# Designing a nanobody against a Pseudoalteromonas DUF3887 protein

An aspartate stands among the nonpolar side chains of a helix near the end of the target, a DUF3887 domain-containing protein from Pseudoalteromonas. The binder is a 118-residue nanobody. All structures and binding effects described here are computed, not measured.

Target sequence, possibly one domain of the protein: MKQLSLNLAALGFLVTSSVAYADYTAELEIDRMQDTPFKECSDYTFRQVMNNFFTELTWDYLTSDWGRNYINIDGYVEEEGEKFDFLLQYEVKSDGTFEFNAMEFLGKAKDDSFIIMMLDKICYHSTSD

Starting nanobody: QVQLVESGGGLVQAGGSLRLSCVVSGSTFSTDSLGWYRQAPGKQRELVAAILISGSLYYVDSVKGRFTISKDNAKKTVYLQMNSLKPEDTADYFCNLLGGFGNQPPVWGQGTQVTVSS

Numbering runs sequentially along each chain rather than by an antibody scheme. The aspartate is target D120, and the starting nanobody meets it with CDR2, while CDR3 reaches a hydrophobic patch formed by the helix and nearby strands. Every substitution is in the nanobody and is compared with the baseline, the best design so far.

## Trial 1: F101M

F101 in CDR3 packs against target V77, E79, F84, F86, F105 and M118. What happens when methionine replaces it?

Result: Predicted affinity is about the same, and the baseline stays. M101 touches the same residues, suggesting that a flexible nonpolar chain can cover this patch as well as a ring does.

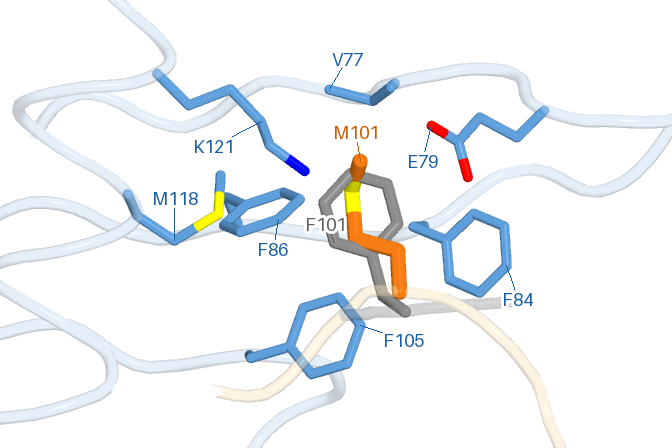
F101M beside target V77, F84, F86, F105 and M118, with the old side chain gray, the new one orange and target residues blue. These views use one predicted model apiece and draw its polar contacts as dashes; some don't hold up in repeat predictions, and the text doesn't count them.

## Trial 2: L52G/G99A/F101Q

L52 in CDR2 rests on target I116 and D120. In CDR3, G99 grazes target M117 and F101 covers the hydrophobic patch. How do glycine, alanine and glutamine fare in their places?

Result: The combination is disfavored by the calculation and dropped. It has no reliable modelled pose. Removing the leucine side chain may cost packing on the helix, but the effects cannot be separated.

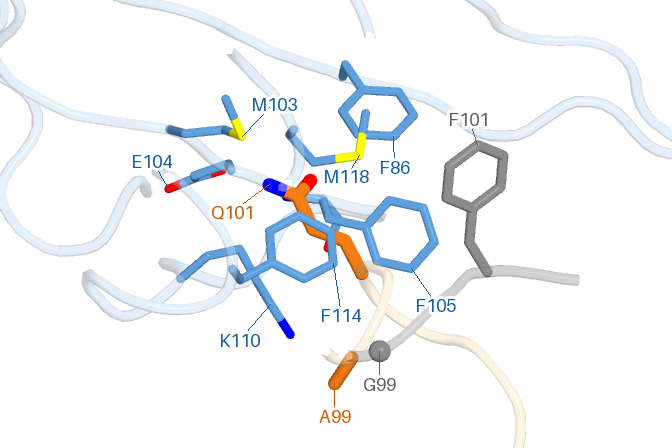
F101Q and G99A superimposed on the baseline near target F86, F105, F114 and M118.

## Trial 3: S33N/I53T

S33 in CDR1 only brushes target M117. I53 in CDR2 packs against target Y124 and hydrogen-bonds through its backbone to target D120. What do asparagine and threonine do here?

Result: Predicted affinity decreases, so neither is kept. The variant's placement is uncertain. Threonine may offer the tyrosine less surface, though S33N could equally be responsible.

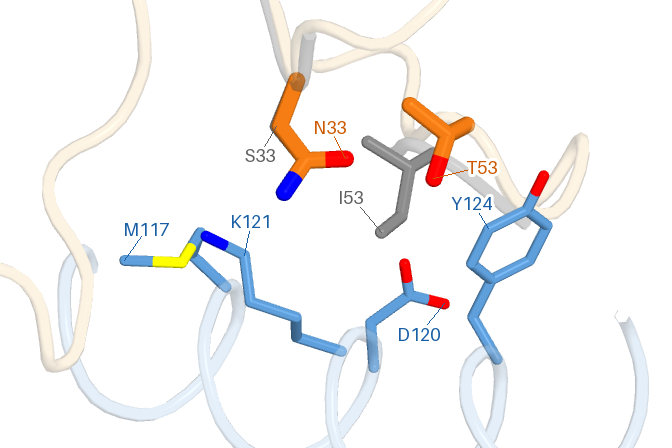
I53T and S33N overlaid on the baseline with target M117, D120, K121 and Y124.

## Trial 4: S56K/F101K

S56 in CDR2 makes marginal contact with target D120, and F101 lies on the hydrophobic patch. How does lysine at both positions compare?

Result: The pair outperforms in silico and becomes the baseline. The pose shifts, K56 hydrogen-bonds to the backbone of target E40, and K101 has no consistent target contact. Lysine's reach to the E40 loop may help, but neither substitution is isolated, and the contacts do not explain why leaving the patch is tolerated.

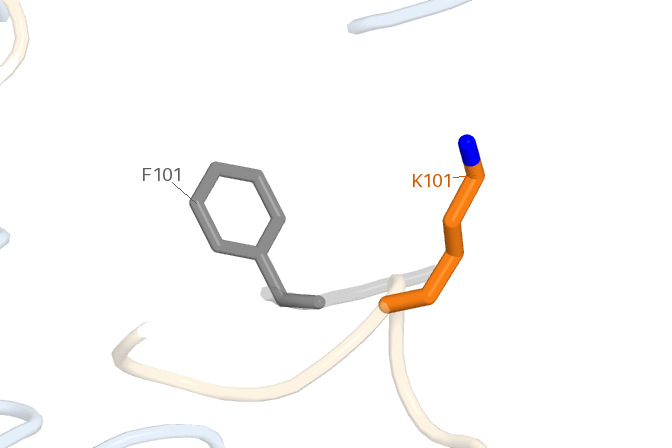
F101K with the two designs superimposed and no target residue near enough to draw.

## Trial 5: I53W

I53 packs against target Y124, with its backbone bonded to target D120. What is the effect of tryptophan?

Result: I53W is predicted to diminish binding sharply and is set aside. No dependable pose emerges. The bulky indole may fit poorly against this part of the helix.

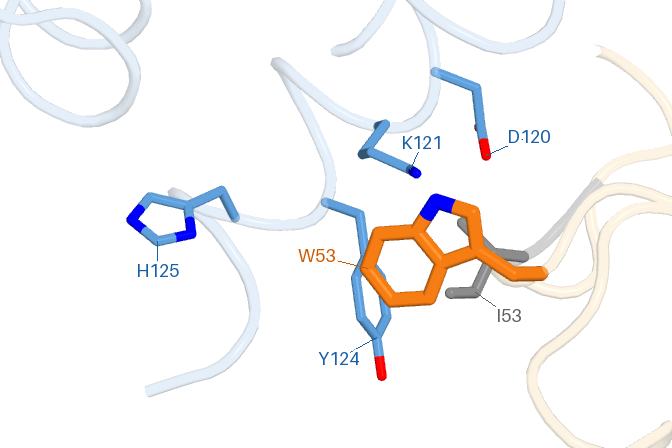
I53W overlaid on the baseline beside target D120, K121, Y124 and H125.

## Trial 6: L52F/Y58V

L52 touches target I116 and D120, and Y58, also in CDR2, touches I116. What if position 52 gains a ring while position 58 loses one?

Result: Predicted affinity decreases greatly, leaving the baseline unchanged. The complex cannot be modelled with confidence. Phenylalanine might crowd the helix, or valine might fall short of it.

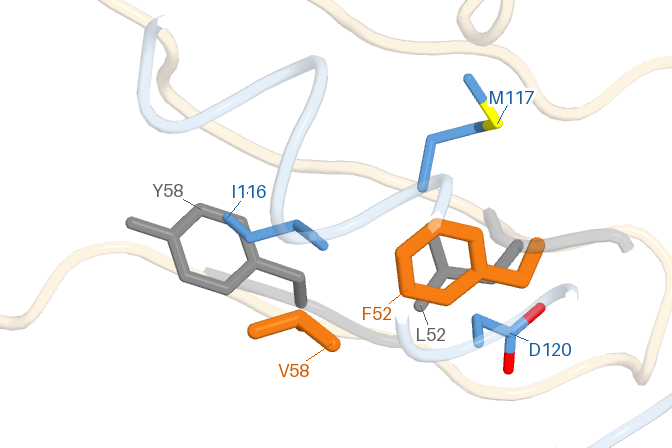
L52F and Y58V superimposed on the baseline near target I116, M117 and D120.

## Trial 7: I53E

I53 offers a nonpolar side chain to target Y124 and a backbone hydrogen bond to target D120. How does glutamate compare?

Result: I53E is predicted to boost binding greatly and is carried forward. E53 keeps both interactions, forms a salt bridge with target K121, and packs against and hydrogen-bonds to target H125. Its methylene groups probably stand in for isoleucine's packing, while its carboxylate reaches polar partners that isoleucine cannot satisfy.

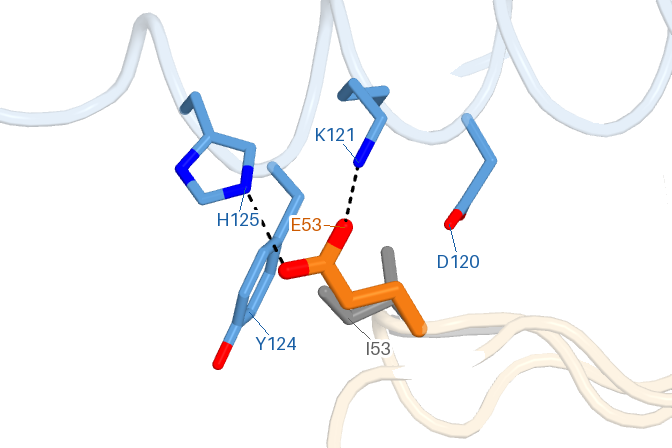
I53E with target D120, K121, Y124 and H125.

## Trial 8: S54L/K56R

S54 in CDR2 hydrogen-bonds to target D120 through both backbone and side chain, and packs against target Y124. K56 bonds to the backbone of target E40. What follows from leucine and arginine?

Result: The pair is strongly disfavored by the calculation and discarded. Its pose is unreliable. Leucine has no hydroxyl to offer D120, a plausible cause, although arginine may contribute.

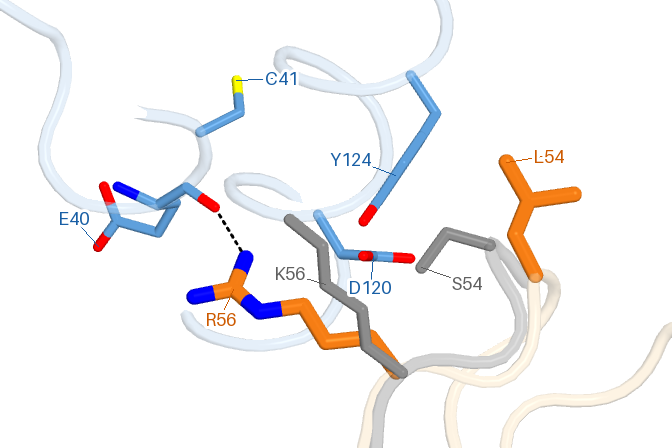
K56R and S54L near target E40, C41, D120 and Y124.

## Trial 9: Y58F

Y58 packs against target I116. What happens without its hydroxyl?

Result: Predicted affinity is essentially unchanged, and the baseline keeps tyrosine. F58 still rests on I116, so the ring appears to supply the contact.

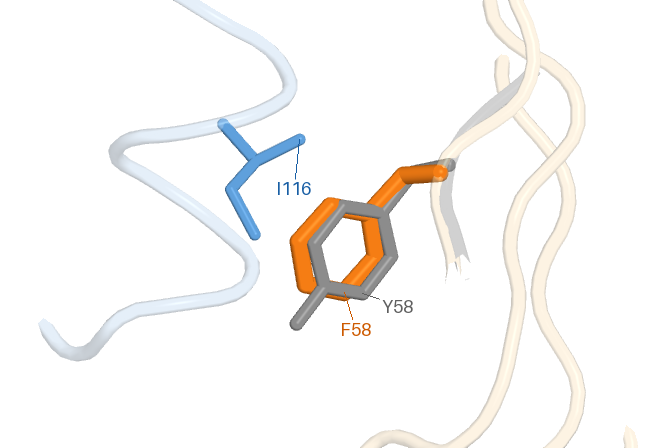
Y58F beside target I116.

## Trial 10: T28N/E53T

T28 in CDR1 has no regular target contact, whereas E53 engages target D120, K121, Y124 and H125. How do asparagine and threonine perform?

Result: This variant underperforms in silico by a wide margin and is not kept. No trustworthy pose is found. E53T is the likelier cause, since threonine is short and cannot form the salt bridge, but T28N is not tested alone.

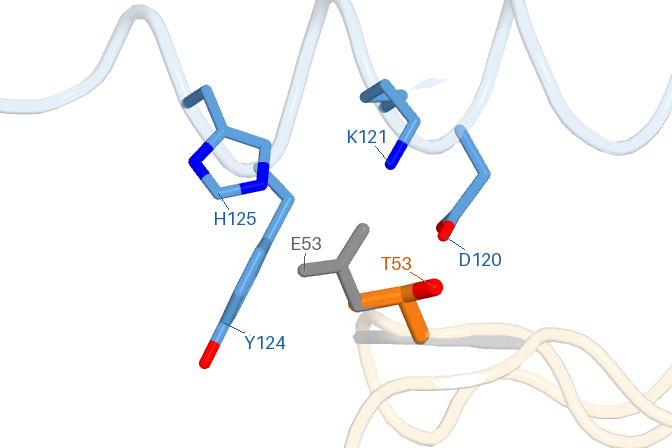
E53T overlaid on the baseline with target D120, K121, Y124 and H125.

## Trial 11: K56Y/Y58T

K56 bonds to the backbone of target E40, and Y58 lies against target I116. What comes of tyrosine at 56 and threonine at 58?

Result: A large decrease in predicted affinity leaves the baseline in place. The binding geometry is uncertain. Losing lysine's amine, the ring at 58, or both could account for the decline.

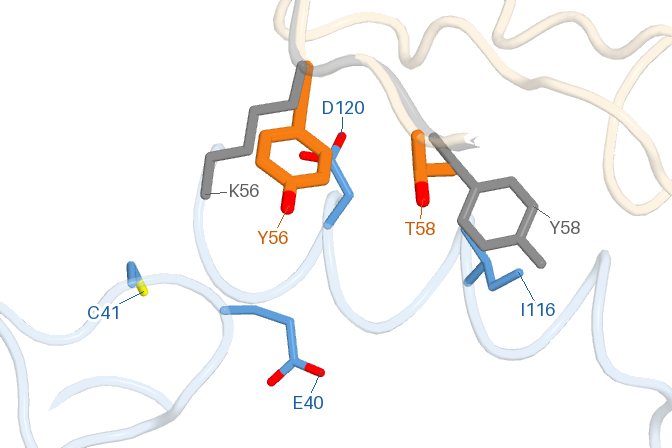
K56Y and Y58T superimposed on the baseline near target E40, C41, I116 and D120.

## Trial 12: L98M/K101N/G102W

In CDR3, L98 packs against target S113 and M117, while K101 and G102 make no lasting contact. What do methionine, asparagine and tryptophan bring?

Result: The set is favored by the calculation and becomes the baseline. W102 packs against target V77, F84, F86, F105, M118 and K121, covering much of the patch once occupied by F101. M98 adds target I116 to its contacts, N101 remains unengaged, and the unchanged N103 now touches target F84. Burying an indole among nonpolar residues is a plausible source of the gain, though the credit belongs to the set.

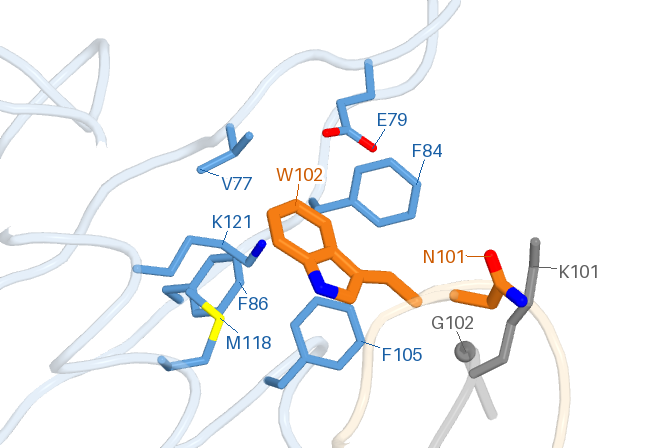
G102W and K101N with target V77, F84, F86, F105, M118 and K121.

## Trial 13: L52P/N103L

L52 packs against target I116 and D120, and N103 in CDR3 against target F84. How do proline and leucine compare?

Result: Predicted affinity decreases, and both are dropped. P52 keeps the same partners and L103 adds target F105, but the pose shifts. Nanobody Y37 stops packing on target S113 and bonds to its backbone instead of its side chain. Nanobody L47 moves from S113 to I116, which nanobody A50 now also touches. Proline may reshape CDR2, though the contacts do not settle the cause.

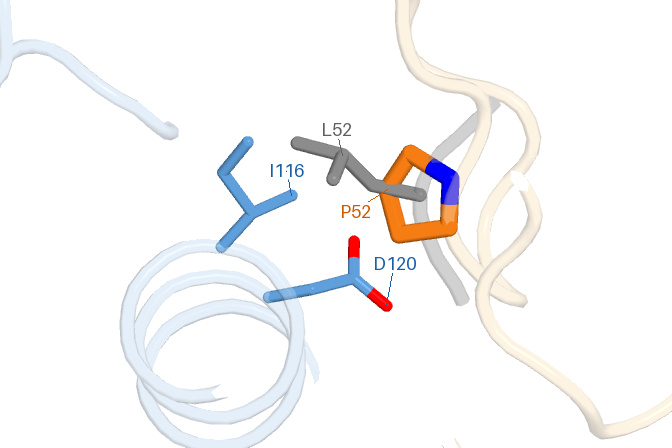
L52P near target I116 and D120, with the two designs superimposed.

## Trial 14: E53Y

E53 pairs with target K121 and H125 while also contacting target D120 and Y124. What does tyrosine do in its place?

Result: E53Y is strongly disfavored by the calculation, so glutamate stays. Y53 retains the backbone bond to D120 and the packing on Y124 but loses K121 and H125. This single substitution points to the carboxylate's interactions as glutamate's advantage.

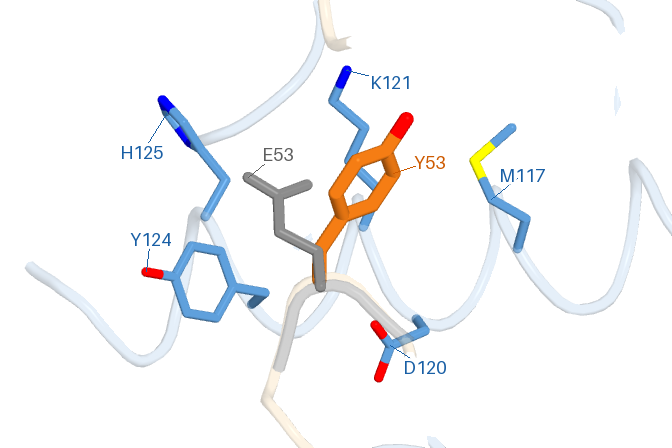
E53Y beside target D120, K121, Y124 and H125.

## Trial 15: E53V/G99A

E53 contacts target D120, K121, Y124 and H125, and G99 lightly touches target M117. What is the effect of valine and alanine?

Result: The pair is predicted to diminish binding substantially and is not adopted. V53 keeps only D120 and Y124. A99 packs against target F114 and M117, and nanobody W102 gains a hydrogen bond to target E79. These additions apparently cannot offset losing K121 and H125.

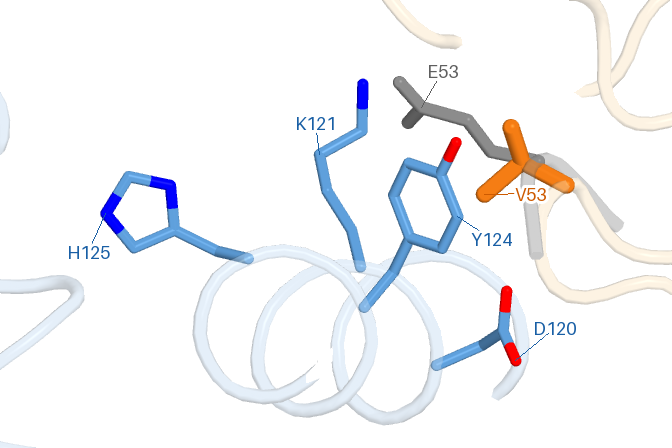
E53V with target D120, K121, Y124 and H125.

## Trial 16: S54K

S54 hydrogen-bonds to target D120 through backbone and side chain, and touches target Y124. How does lysine fare next to the aspartate?

Result: S54K underperforms markedly in silico, and serine remains. K54 keeps Y124 but loses its bonds to D120. Neighboring E53 gains packing on target K121 yet loses target H125. Despite its complementary charge, lysine seems too long for the close geometry that serine provides.

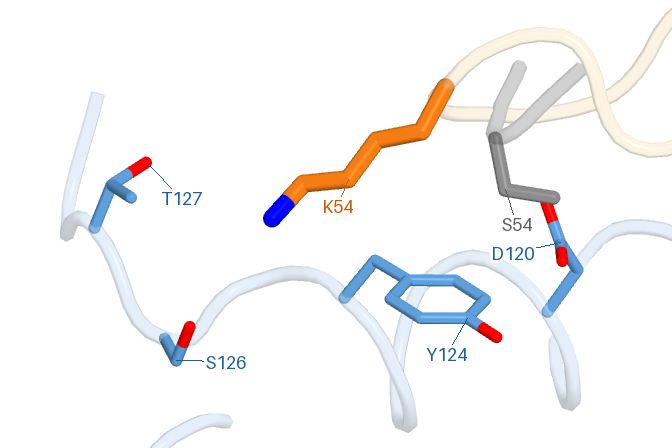
S54K near target D120, Y124, S126 and T127.

## What this target wants from a binder

The best design comes from trial 12 and differs from the start by I53E/S56K/L98M/F101N/G102W. Its predicted affinity is far higher, and its interface is modelled with moderate confidence.

Final nanobody: QVQLVESGGGLVQAGGSLRLSCVVSGSTFSTDSLGWYRQAPGKQRELVAAILESGKLYYVDSVKGRFTISKDNAKKTVYLQMNSLKPEDTADYFCNLMGGNWNQPPVWGQGTQVTVSS

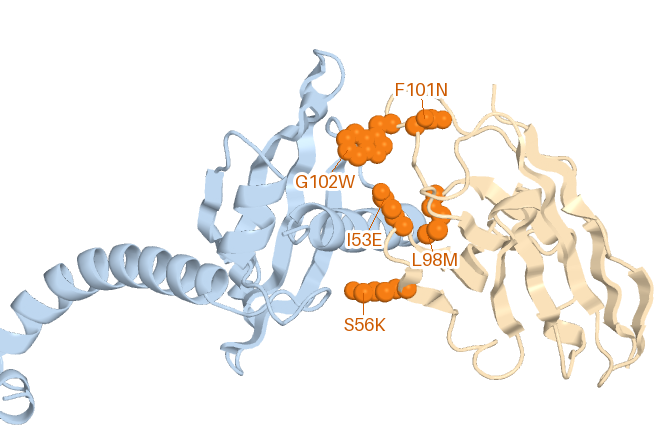
The final complex, with the target pale blue, the nanobody pale orange and side chains that differ from the start as orange spheres.

The predictions favor a CDR2 closely matched to the target helix. Glutamate at nanobody position 53 has the clearest support, reaching target K121 and H125, while serine at 54 supplies a small hydrogen-bonding partner for target D120. Leucine at 52 and either tyrosine or phenylalanine at 58 cover target I116. Lysine at 56 reaches the backbone of target E40, although its contribution is never isolated.

In CDR3, the predictions favor the combination that puts methionine at 98 against the helix and tryptophan at 102 on the patch around target F84, F86, F105 and M118. Position 101 can then be polar. Framework Y37 and L47 complete the interface at target S113.

The calculations argue against uncharged replacements at 53 and long side chains at 54. Replacing L52 or removing the ring at 58 also looks risky, though those changes appear only alongside others. Extra contacts elsewhere are not predicted to compensate for giving up the polar interactions of CDR2.